Substitutions in a helical minibinder against a PEGA domain-containing protein

The target is a PEGA domain-containing protein from Bacteria candidate phyla.
Target sequence: MIAFGGYSLWLASKNKKKVQAFLDQNPNAAKVYIKNKIGALGSGSLGVYSVDGEARNMVMMFSEGTKTGFYLTPGAHTITVGYQKTRASLVYQSVNTTYEPTELEIEVEAYKTYQLSFNEKEEHFDFEEKN
Starting binder sequence: SLKKIIKILKKILEIIINQKNFLQYFANNTDDEDEKRKIRKMQRFLNKIQRILHKILIIVVASQ

Folding the sequences together gives this model.
Amino acid sequence: MIAFGGYSLWLASKNKKKVQAFLDQNPNAAKVYIKNKIGALGSGSLGVYSVDGEARNMVMMFSEGTKTGFYLTPGAHTITVGYQKTRASLVYQSVNTTYEPTELEIEVEAYKTYQLSFNEKEEHFDFEEKN
Amino acid sequence: SLKKIIKILKKILEIIINQKNFLQYFANNTDDEDEKRKIRKMQRFLNKIQRILHKILIIVVASQ
Repeated sequence: MIAFGGYSLWLASKNKKKVQAFLDQNPNAAKVYIKNKIGALGSGSLGVYSVDGEARNMVMMFSEGTKTGFYLTPGAHTITVGYQKTRASLVYQSVNTTYEPTELEIEVEAYKTYQLSFNEKEEHFDFEEKN
Repeated sequence: SLKKIIKILKKILEIIINQKNFLQYFANNTDDEDEKRKIRKMQRFLNKIQRILHKILIIVVASQ
């Protein structure tokens, strides 16, 4: 437990340095919040797998307590996103549904904030300006 | 109250899900197989906690 917590903190600290270096070079970056879902009978988790075809280290992920997201430079981007749904049960094992990864073409403006979410009923991703 | 407990449980579950997502991000961005294995062990542990907390949430909601 304590060793697990220490390792998690080390990873988070390492990521914060990477993200801060990115923000130092890109002070006008846009911010995108990821919206997950928590219900009594299950949850949904949205993941960003790549930005502009770059899988590694090019997604500048951040965490702000119960909120998570990533930064983008201003302009047009193609992002690869996915969604996983988990249903909880008292009697049965959890059931996971993994939706097929999708490429989204988005455009972001300097200093602006956006939200990325998944519509479970219509099975599509939504990208909206926040504010 | 039960409503307060529900809110706290949902908040904890959201934090666990965010942590699992960060761990997956790190696992995808490393070439070190030992690091990947360590991260996946942590994700399995978080999965266990998540299942337990969701079962508790079901019970508490049913008690309303």
All the structures and binding effects below were computed, not measured; they are plausible, but they remain predictions.

The first candidate carried two substitutions in the starting binder, Phe26→Pro in the first helix and Ile39→Glu in the second. It was predicted to bind worse, and the starting design remained the parent. Phe26 had packed against the target's Leu11 and Asn15, while Ile39 had only grazed the target's Tyr7. Neither replacement side chain was placed with confidence. Proline tends to disrupt a helix and glutamate puts a charge where a greasy side chain had been, so either could have contributed.

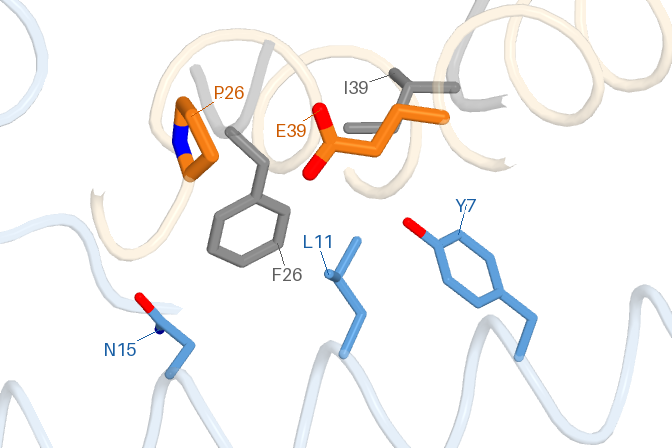
Close-up of Phe26→Pro and Ile39→Glu, with the old side chains in gray, the new ones in orange and the target's Tyr7, Leu11 and Asn15 in blue. Dashes in these pictures mark polar contacts in a single prediction; the text goes by what most predictions agree on, which may be fewer bonds.

Next came a single substitution in the first helix, Phe22→Met. The modelled interface improved, and Met22 was carried forward in the new parent. Phenylalanine and methionine both packed on the target's Met61, Phe62 and Ser63, so the direct contacts do not account for the gain. The binder's Asn18 also picked up a hydrogen bond to the backbone of the target's Gly65, which may have helped.

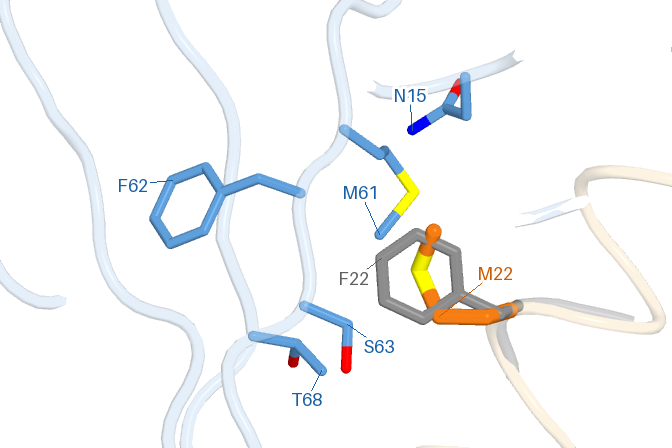
Close-up of Phe22→Met, with the target's Asn15, Met61, Phe62, Ser63 and Thr68 drawn.

Glu14→Val and Phe26→Leu, both in the first helix, were then tried together. This candidate ranked worse than the parent and was dropped. Val14 kept the packing on the target's Thr66 and added Ile38, and Leu26 still touched the target's Leu11 and Asn15. Elsewhere, Asn18 lost its bond to the Gly65 backbone and Met22 its packing on Ser63. Leucine lacks the flat aromatic ring of phenylalanine, which may have mattered, but the pair cannot be separated.

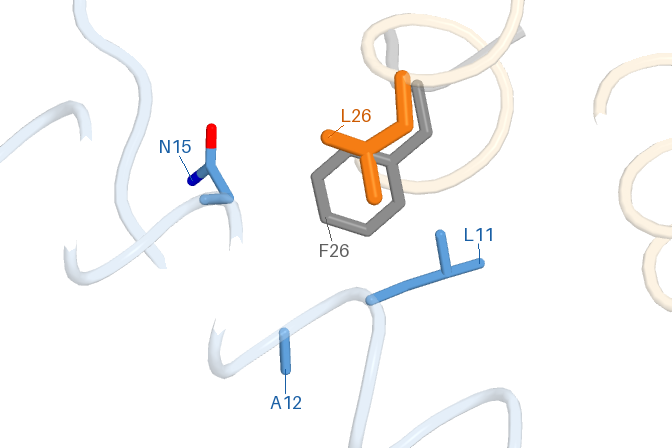
Close-up of Phe26→Leu, with the target's Leu11, Ala12 and Asn15 drawn.

In the second helix, Ile58→Leu was tested alone. Predicted affinity was about unchanged, and the parent stayed as it was. Ile58 had packed on the target's Ala88, Ser89 and Leu90; Leu58 shifted to Ala40, Leu41 and Leu90. One greasy side chain of the same size replaced another, which probably explains the small effect.

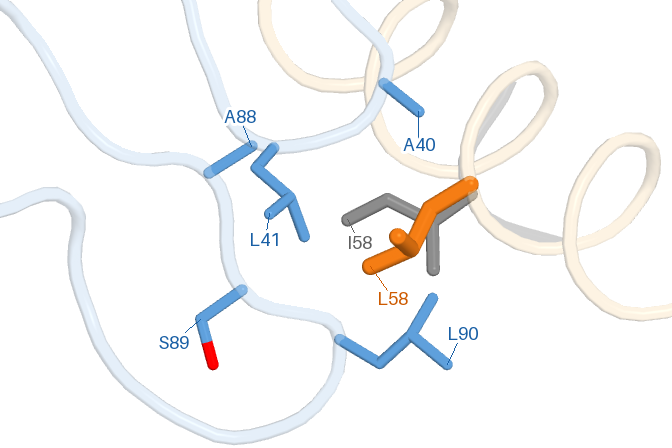
Close-up of Ile58→Leu, with the target's Ala40, Leu41, Ala88, Ser89 and Leu90 drawn.

The following candidate combined Asn21→Met in the first helix with Phe45→Val in the second. It ranked level with the parent and was not adopted. Asn21 had made a hydrogen bond to the target's Ser45, whereas Met21 packed on Ile34, Met61 and Thr68. Phe45 had rested on the target's Met1 and Phe4, and Val45 held no lasting contact. New greasy packing may have offset what was lost.

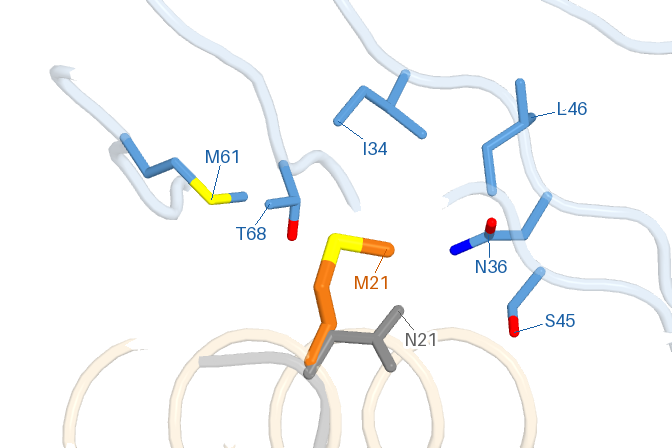
Close-up of Asn21→Met, with the target's Ile34, Asn36, Ser45, Leu46, Met61 and Thr68 drawn.

Asn18→Ser, in the middle of the first helix, was made alone. No clear change in predicted binding followed, and the parent kept its asparagine. Asn18 had hydrogen-bonded to the target's Asn36 and to the backbone of Gly65 and Thr66, and had packed on Thr68. The shorter Ser18 made only slight contact with this strip. The model apparently puts little weight on those bonds, though the contacts do not show why.

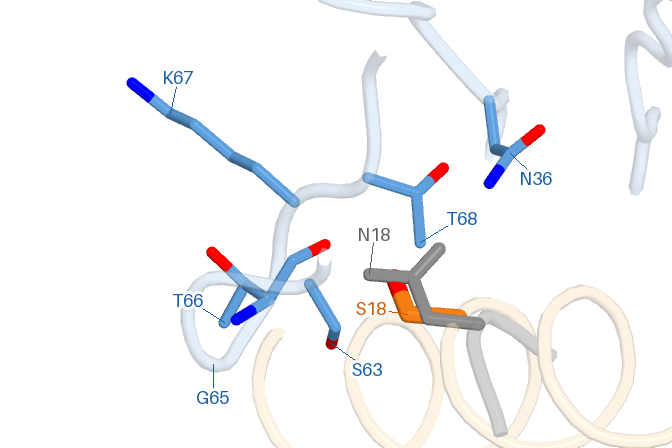
Close-up of Asn18→Ser, with the target's Asn36, Ser63, Gly65, Thr66, Lys67 and Thr68 drawn.

Three substitutions followed together: Lys10→His in the first helix, and Met42→Tyr and His54→Glu in the second. The modelled interface deteriorated, and none was kept. His10 still packed on the target's Ile38. Tyr42 kept Phe4 but lost Tyr7 and Ser8, which Met42 had also covered. His54 had hydrogen-bonded to the backbone of Gly39 and Gly42 and packed on Gly42 and Ala88; Glu54 retained only Ala88. Lost contacts at positions 42 and 54 are the likelier causes, but their shares are unknown.

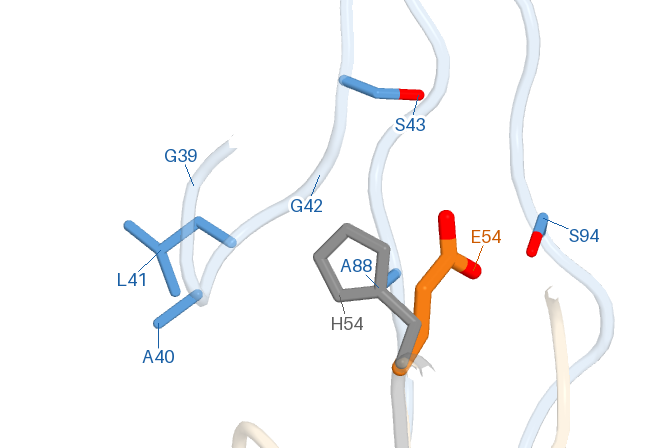
Close-up of His54→Glu, with the target's Gly39, Ala40, Leu41, Gly42, Ser43, Ala88 and Ser94 drawn.

Phe26→Tyr in the first helix and His54→Gln in the second made up the next candidate. It was predicted to bind better, and both substitutions entered the parent. Tyr26 packed on the target's Leu11 and Asn15 just as phenylalanine had. Gln54 kept the packing on Gly42 and Ala88 and hydrogen-bonded to the backbone of Gly39 and Ala40. An uncharged polar side chain seems to suit that exposed backbone, though the gain cannot be assigned to either change.

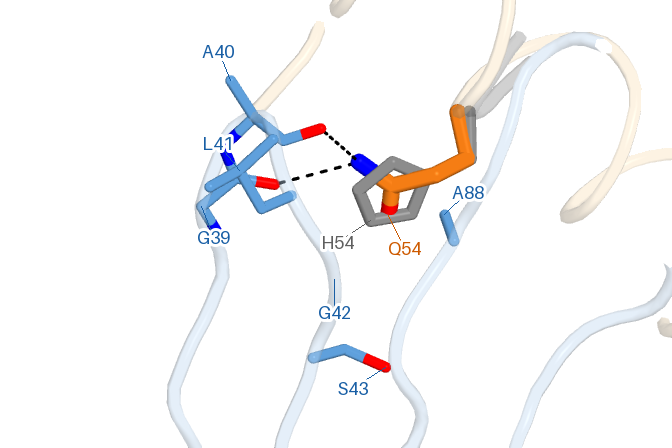
Close-up of His54→Gln, with the target's Gly39, Ala40, Leu41, Gly42, Ser43 and Ala88 drawn.

Leu13→Ile, in the first helix, was tested alone against this parent. The two ranked about equally, so Leu13 stayed. Both side chains packed on the target's Ile38, and swapping one greasy isomer for the other would be expected to change little.

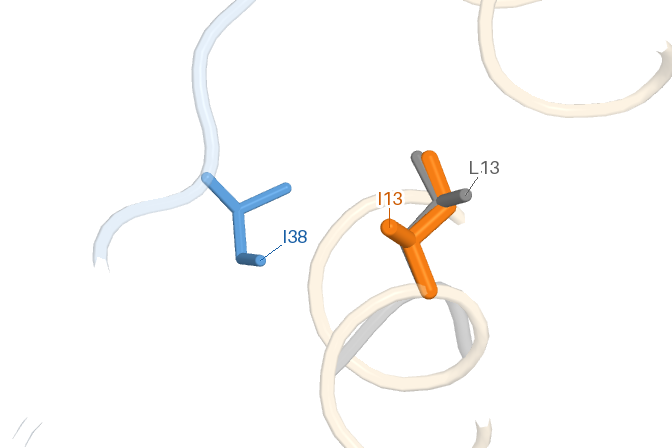
Close-up of Leu13→Ile, with the target's Ile38 drawn.

One turn earlier in the same helix, Lys10→Glu reversed a charge. Predicted binding hardly moved, and the lysine was retained. Both residues packed on the target's Ile38, presumably through the greasy part of their chains, and no charged partner on the target was lost or gained.

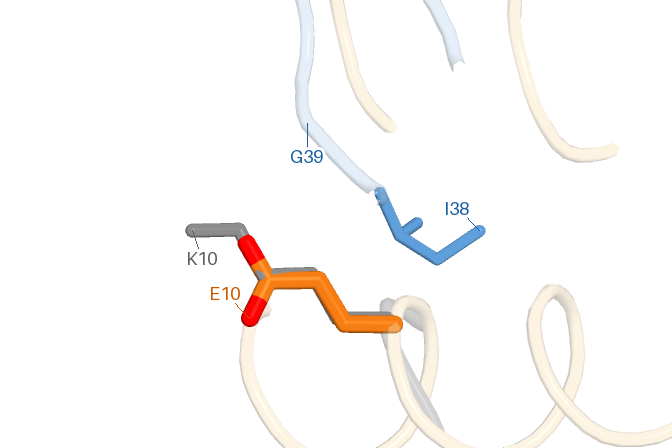
Close-up of Lys10→Glu, with the target's Ile38 and Gly39 drawn.

Asn21→Ser and Asn29→His in the first helix were joined with Lys41→Met in the second. This candidate ranked worse, and the parent was unchanged. Asn21 lost its hydrogen bond to the target's Ser45, with Ser21 finding no steady partner. Asn29 had packed on the target's Asn57 and hydrogen-bonded to its backbone, but His29 only brushed Lys18. Met41 gave up the packing of Lys41 on Phe4. The loss of polar partners may explain the drop, but three positions changed at once.

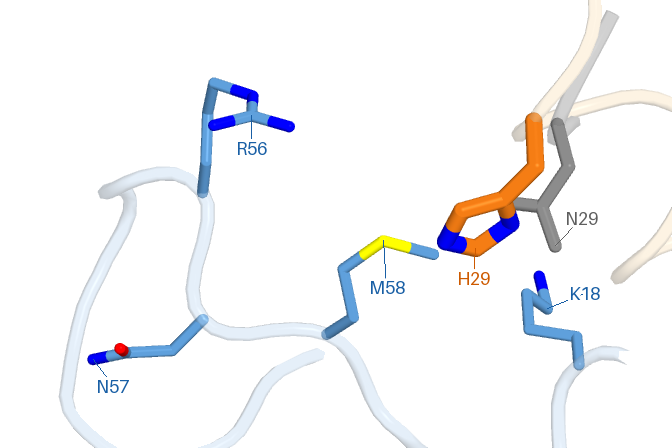
Close-up of Asn29→His, with the target's Lys18, Arg56, Asn57 and Met58 drawn.

Phe45→Ile, in the second helix, was examined alone. It made no real difference to predicted affinity, and Phe45 was kept. The phenylalanine had packed on the target's Met1, while Ile45 held no steady contact. That contact, at the very end of the target chain, seems to contribute little.

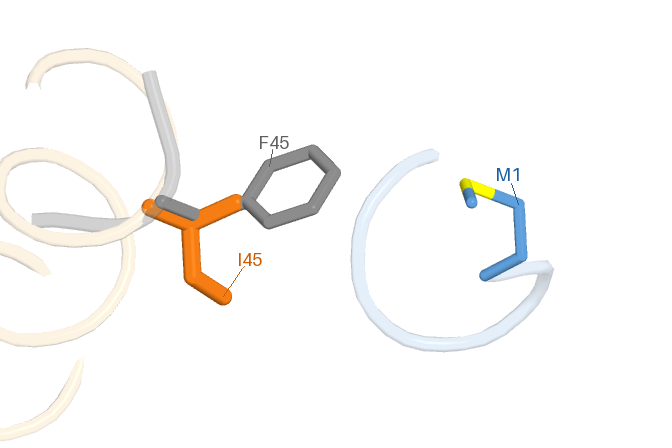
Close-up of Phe45→Ile, with the target's Met1 drawn.

Lys10→Asn in the first helix was then combined with Lys38→His and Phe45→Val in the second. The candidate was predicted to bind worse and was set aside. Asn10 made only light contact with the target's Ile38, His38 still packed on Tyr7, and Val45 moved from Met1 to Phe4. Asn29 also lost its bond to the backbone of Asn57, and the binder's Glu35 lost one to Tyr7. These scattered losses fit the result but do not identify a culprit.

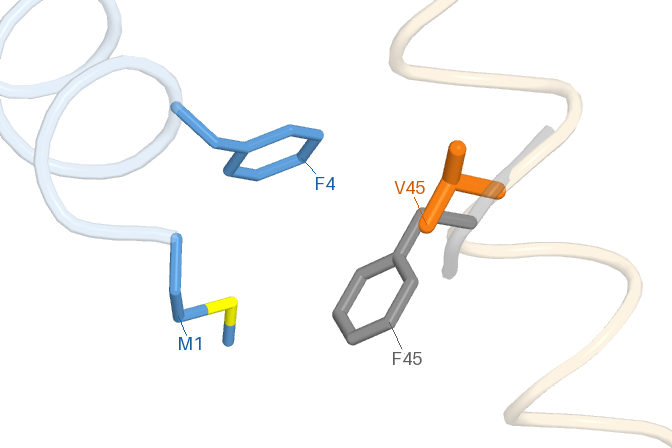
Close-up of Phe45→Val, with the target's Met1 and Phe4 drawn.

Another triple joined Lys10→Trp and Asn18→His in the first helix to Gln50→Lys in the second. It brought a large predicted loss, and the parent stood. On paper the contacts grew: Trp10 packed on the target's Ile38 and Gly39, and His18 bonded to Ser63, Thr68 and the backbone of Gly65 and Thr66. Lys50 found no steady contact, and Met22 lost Phe62. Two bulkier side chains may have strained the fit, but the contacts alone do not explain so large a drop.

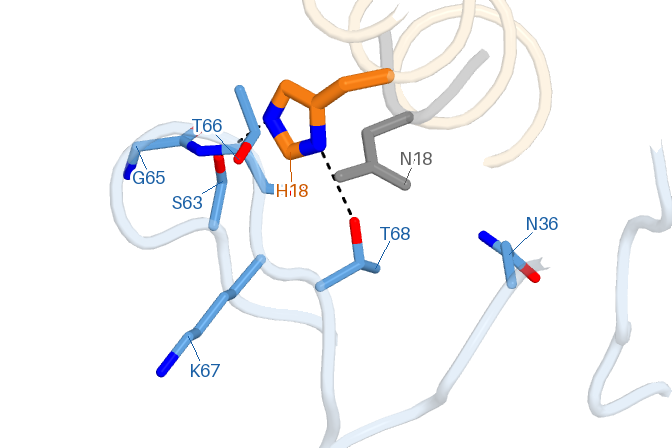
Close-up of Asn18→His, with the target's Asn36, Ser63, Gly65, Thr66, Lys67 and Thr68 drawn.

Tyr26→Pro was made alone in the first helix. The modelled interface deteriorated, and Tyr26 remained. Its packing on the target's Leu11 and Asn15 gave way to slight contact with Lys18 and Asn57, and Met22 lost Thr68. Proline removes the aromatic ring and is a poor fit within a helix, so both effects probably counted.

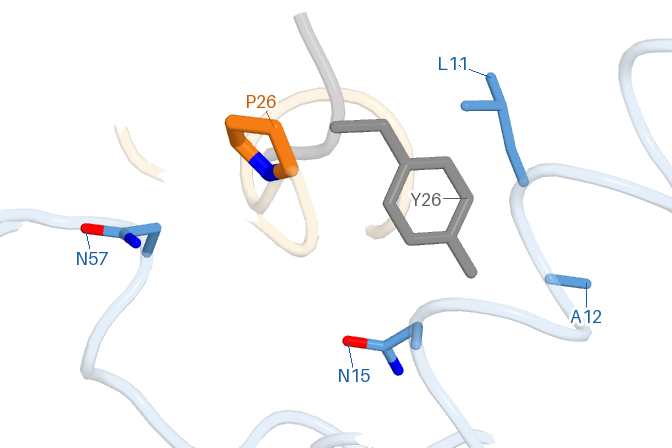
Close-up of Tyr26→Pro, with the target's Leu11, Ala12, Asn15 and Asn57 drawn.

Three first-helix substitutions came next: Leu13→Ile, Asn18→Ser and Asn28→Asp. Together they ranked better, and all three passed into the new parent. Ile13 kept Ile38, and Ser18 kept one hydrogen bond, to the backbone of Thr66. Asn28 had packed on the target's Arg56; Asp28 did so too and added a salt bridge. Since the first two had each made little difference alone, in earlier parents, the opposite charges at position 28 are the likeliest source, though Asp28 was never isolated.

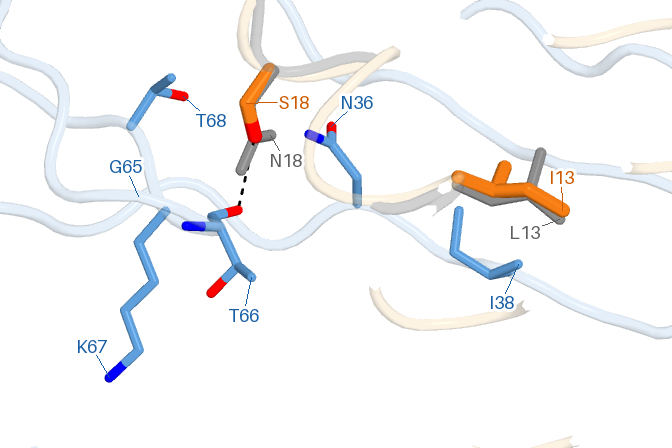
Close-up of Asn18→Ser and Leu13→Ile, with the target's Asn36, Ile38, Gly65, Thr66, Lys67 and Thr68 drawn.

Tyr25→Phe, in the first helix, removed a single hydroxyl group. Predicted affinity was lower, and Tyr25 was retained. Phe25 still packed on the target's Arg56, Val59 and Met61, but the hydrogen bonds to Lys18 and to the backbone of Val59 disappeared. With the packing intact, the missing hydroxyl is the natural explanation.

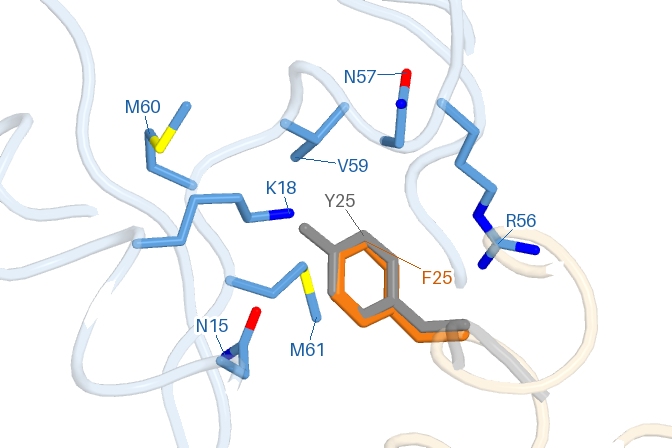
Close-up of Tyr25→Phe, with the target's Asn15, Lys18, Arg56, Asn57, Val59, Met60 and Met61 drawn.

The same position was changed again in Tyr25→Arg, paired with Met42→Gln in the second helix. This candidate ranked far worse and was discarded. Arg25 formed hydrogen bonds to the target's Asn15 and to the backbone of Arg56, Asn57 and Val59, yet it sat close to the like-charged Lys18 and packed only on Met61. Gln42 kept Phe4 and bonded to Ser8 but lost Tyr7. Charge repulsion and thinner greasy packing may both have contributed.

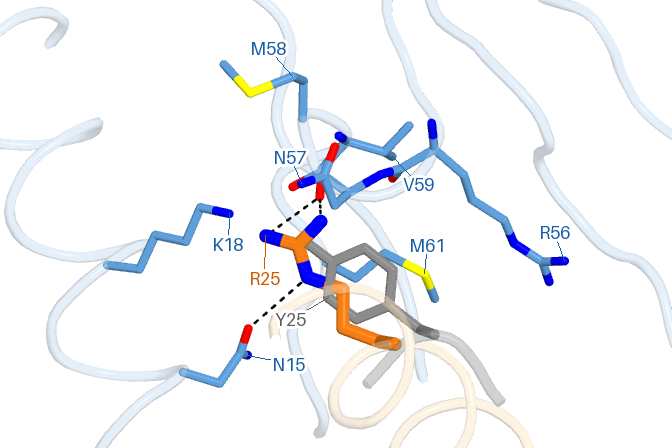
Close-up of Tyr25→Arg, with the target's Asn15, Lys18, Arg56, Asn57, Met58, Val59 and Met61 drawn.

Val61→Ala, near the end of the second helix, was tried alone. Its predicted effect was negligible, and the parent kept Val61. The valine had packed on the target's Ala40, which the smaller alanine scarcely reached. This edge contact appears to carry little weight.

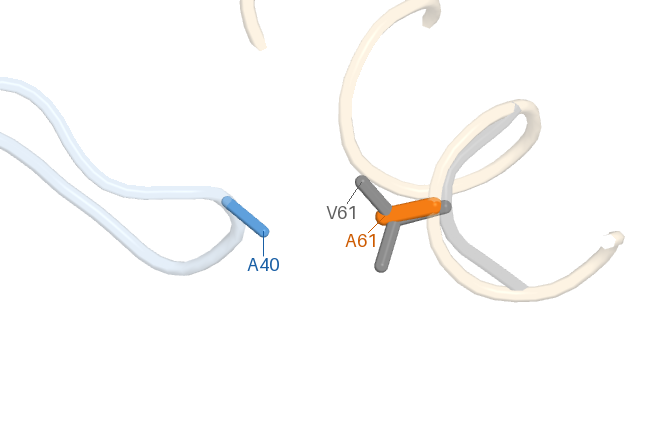
Close-up of Val61→Ala, with the target's Ala40 drawn.

The best design was therefore the parent carrying Leu13→Ile, Asn18→Ser, Phe22→Met, Phe26→Tyr, Asn28→Asp and His54→Gln, which ranked far better than the starting binder in the predictions.
Final binder sequence: SLKKIIKILKKIIEIIISQKNMLQYYADNTDDEDEKRKIRKMQRFLNKIQRILQKILIIVVASQ

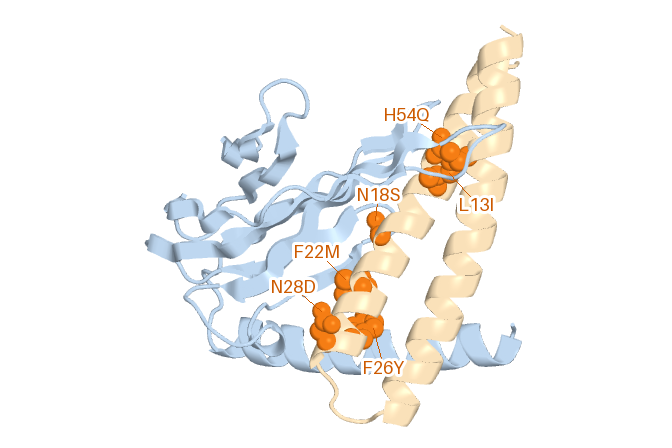
The whole final complex, with the target in pale blue, the binder in pale orange and the side chains that differ from the start as orange spheres.

For this target, the predictions favor a first helix that combines greasy packing with a few well-placed polar groups. Position 25 wants tyrosine, whose ring packs beside Val59 and Met61 and whose hydroxyl serves Lys18 and the Val59 backbone. Position 22 favors methionine over phenylalanine. Position 26 appears to want an aromatic side chain, and proline should be avoided there. Aspartate at 28 is a promising match for Arg56, though it was tested only in company.

In the second helix, glutamine at 54 looks suited to the exposed backbone around Gly39 and Ala40, while glutamate appeared only in a losing combination. Methionine at 42 is best left to cover Phe4, Tyr7 and Ser8, since both replacements came in candidates that ranked worse. Positions 13, 58 and 61 tolerated small greasy exchanges, and 45 tolerated isoleucine. Serine is acceptable at 18, and glutamate at 10. The predictions advise against placing positive charge near Lys18, and suggest caution with bulky side chains at 10 and 18. More contacts did not always mean a better predicted binder.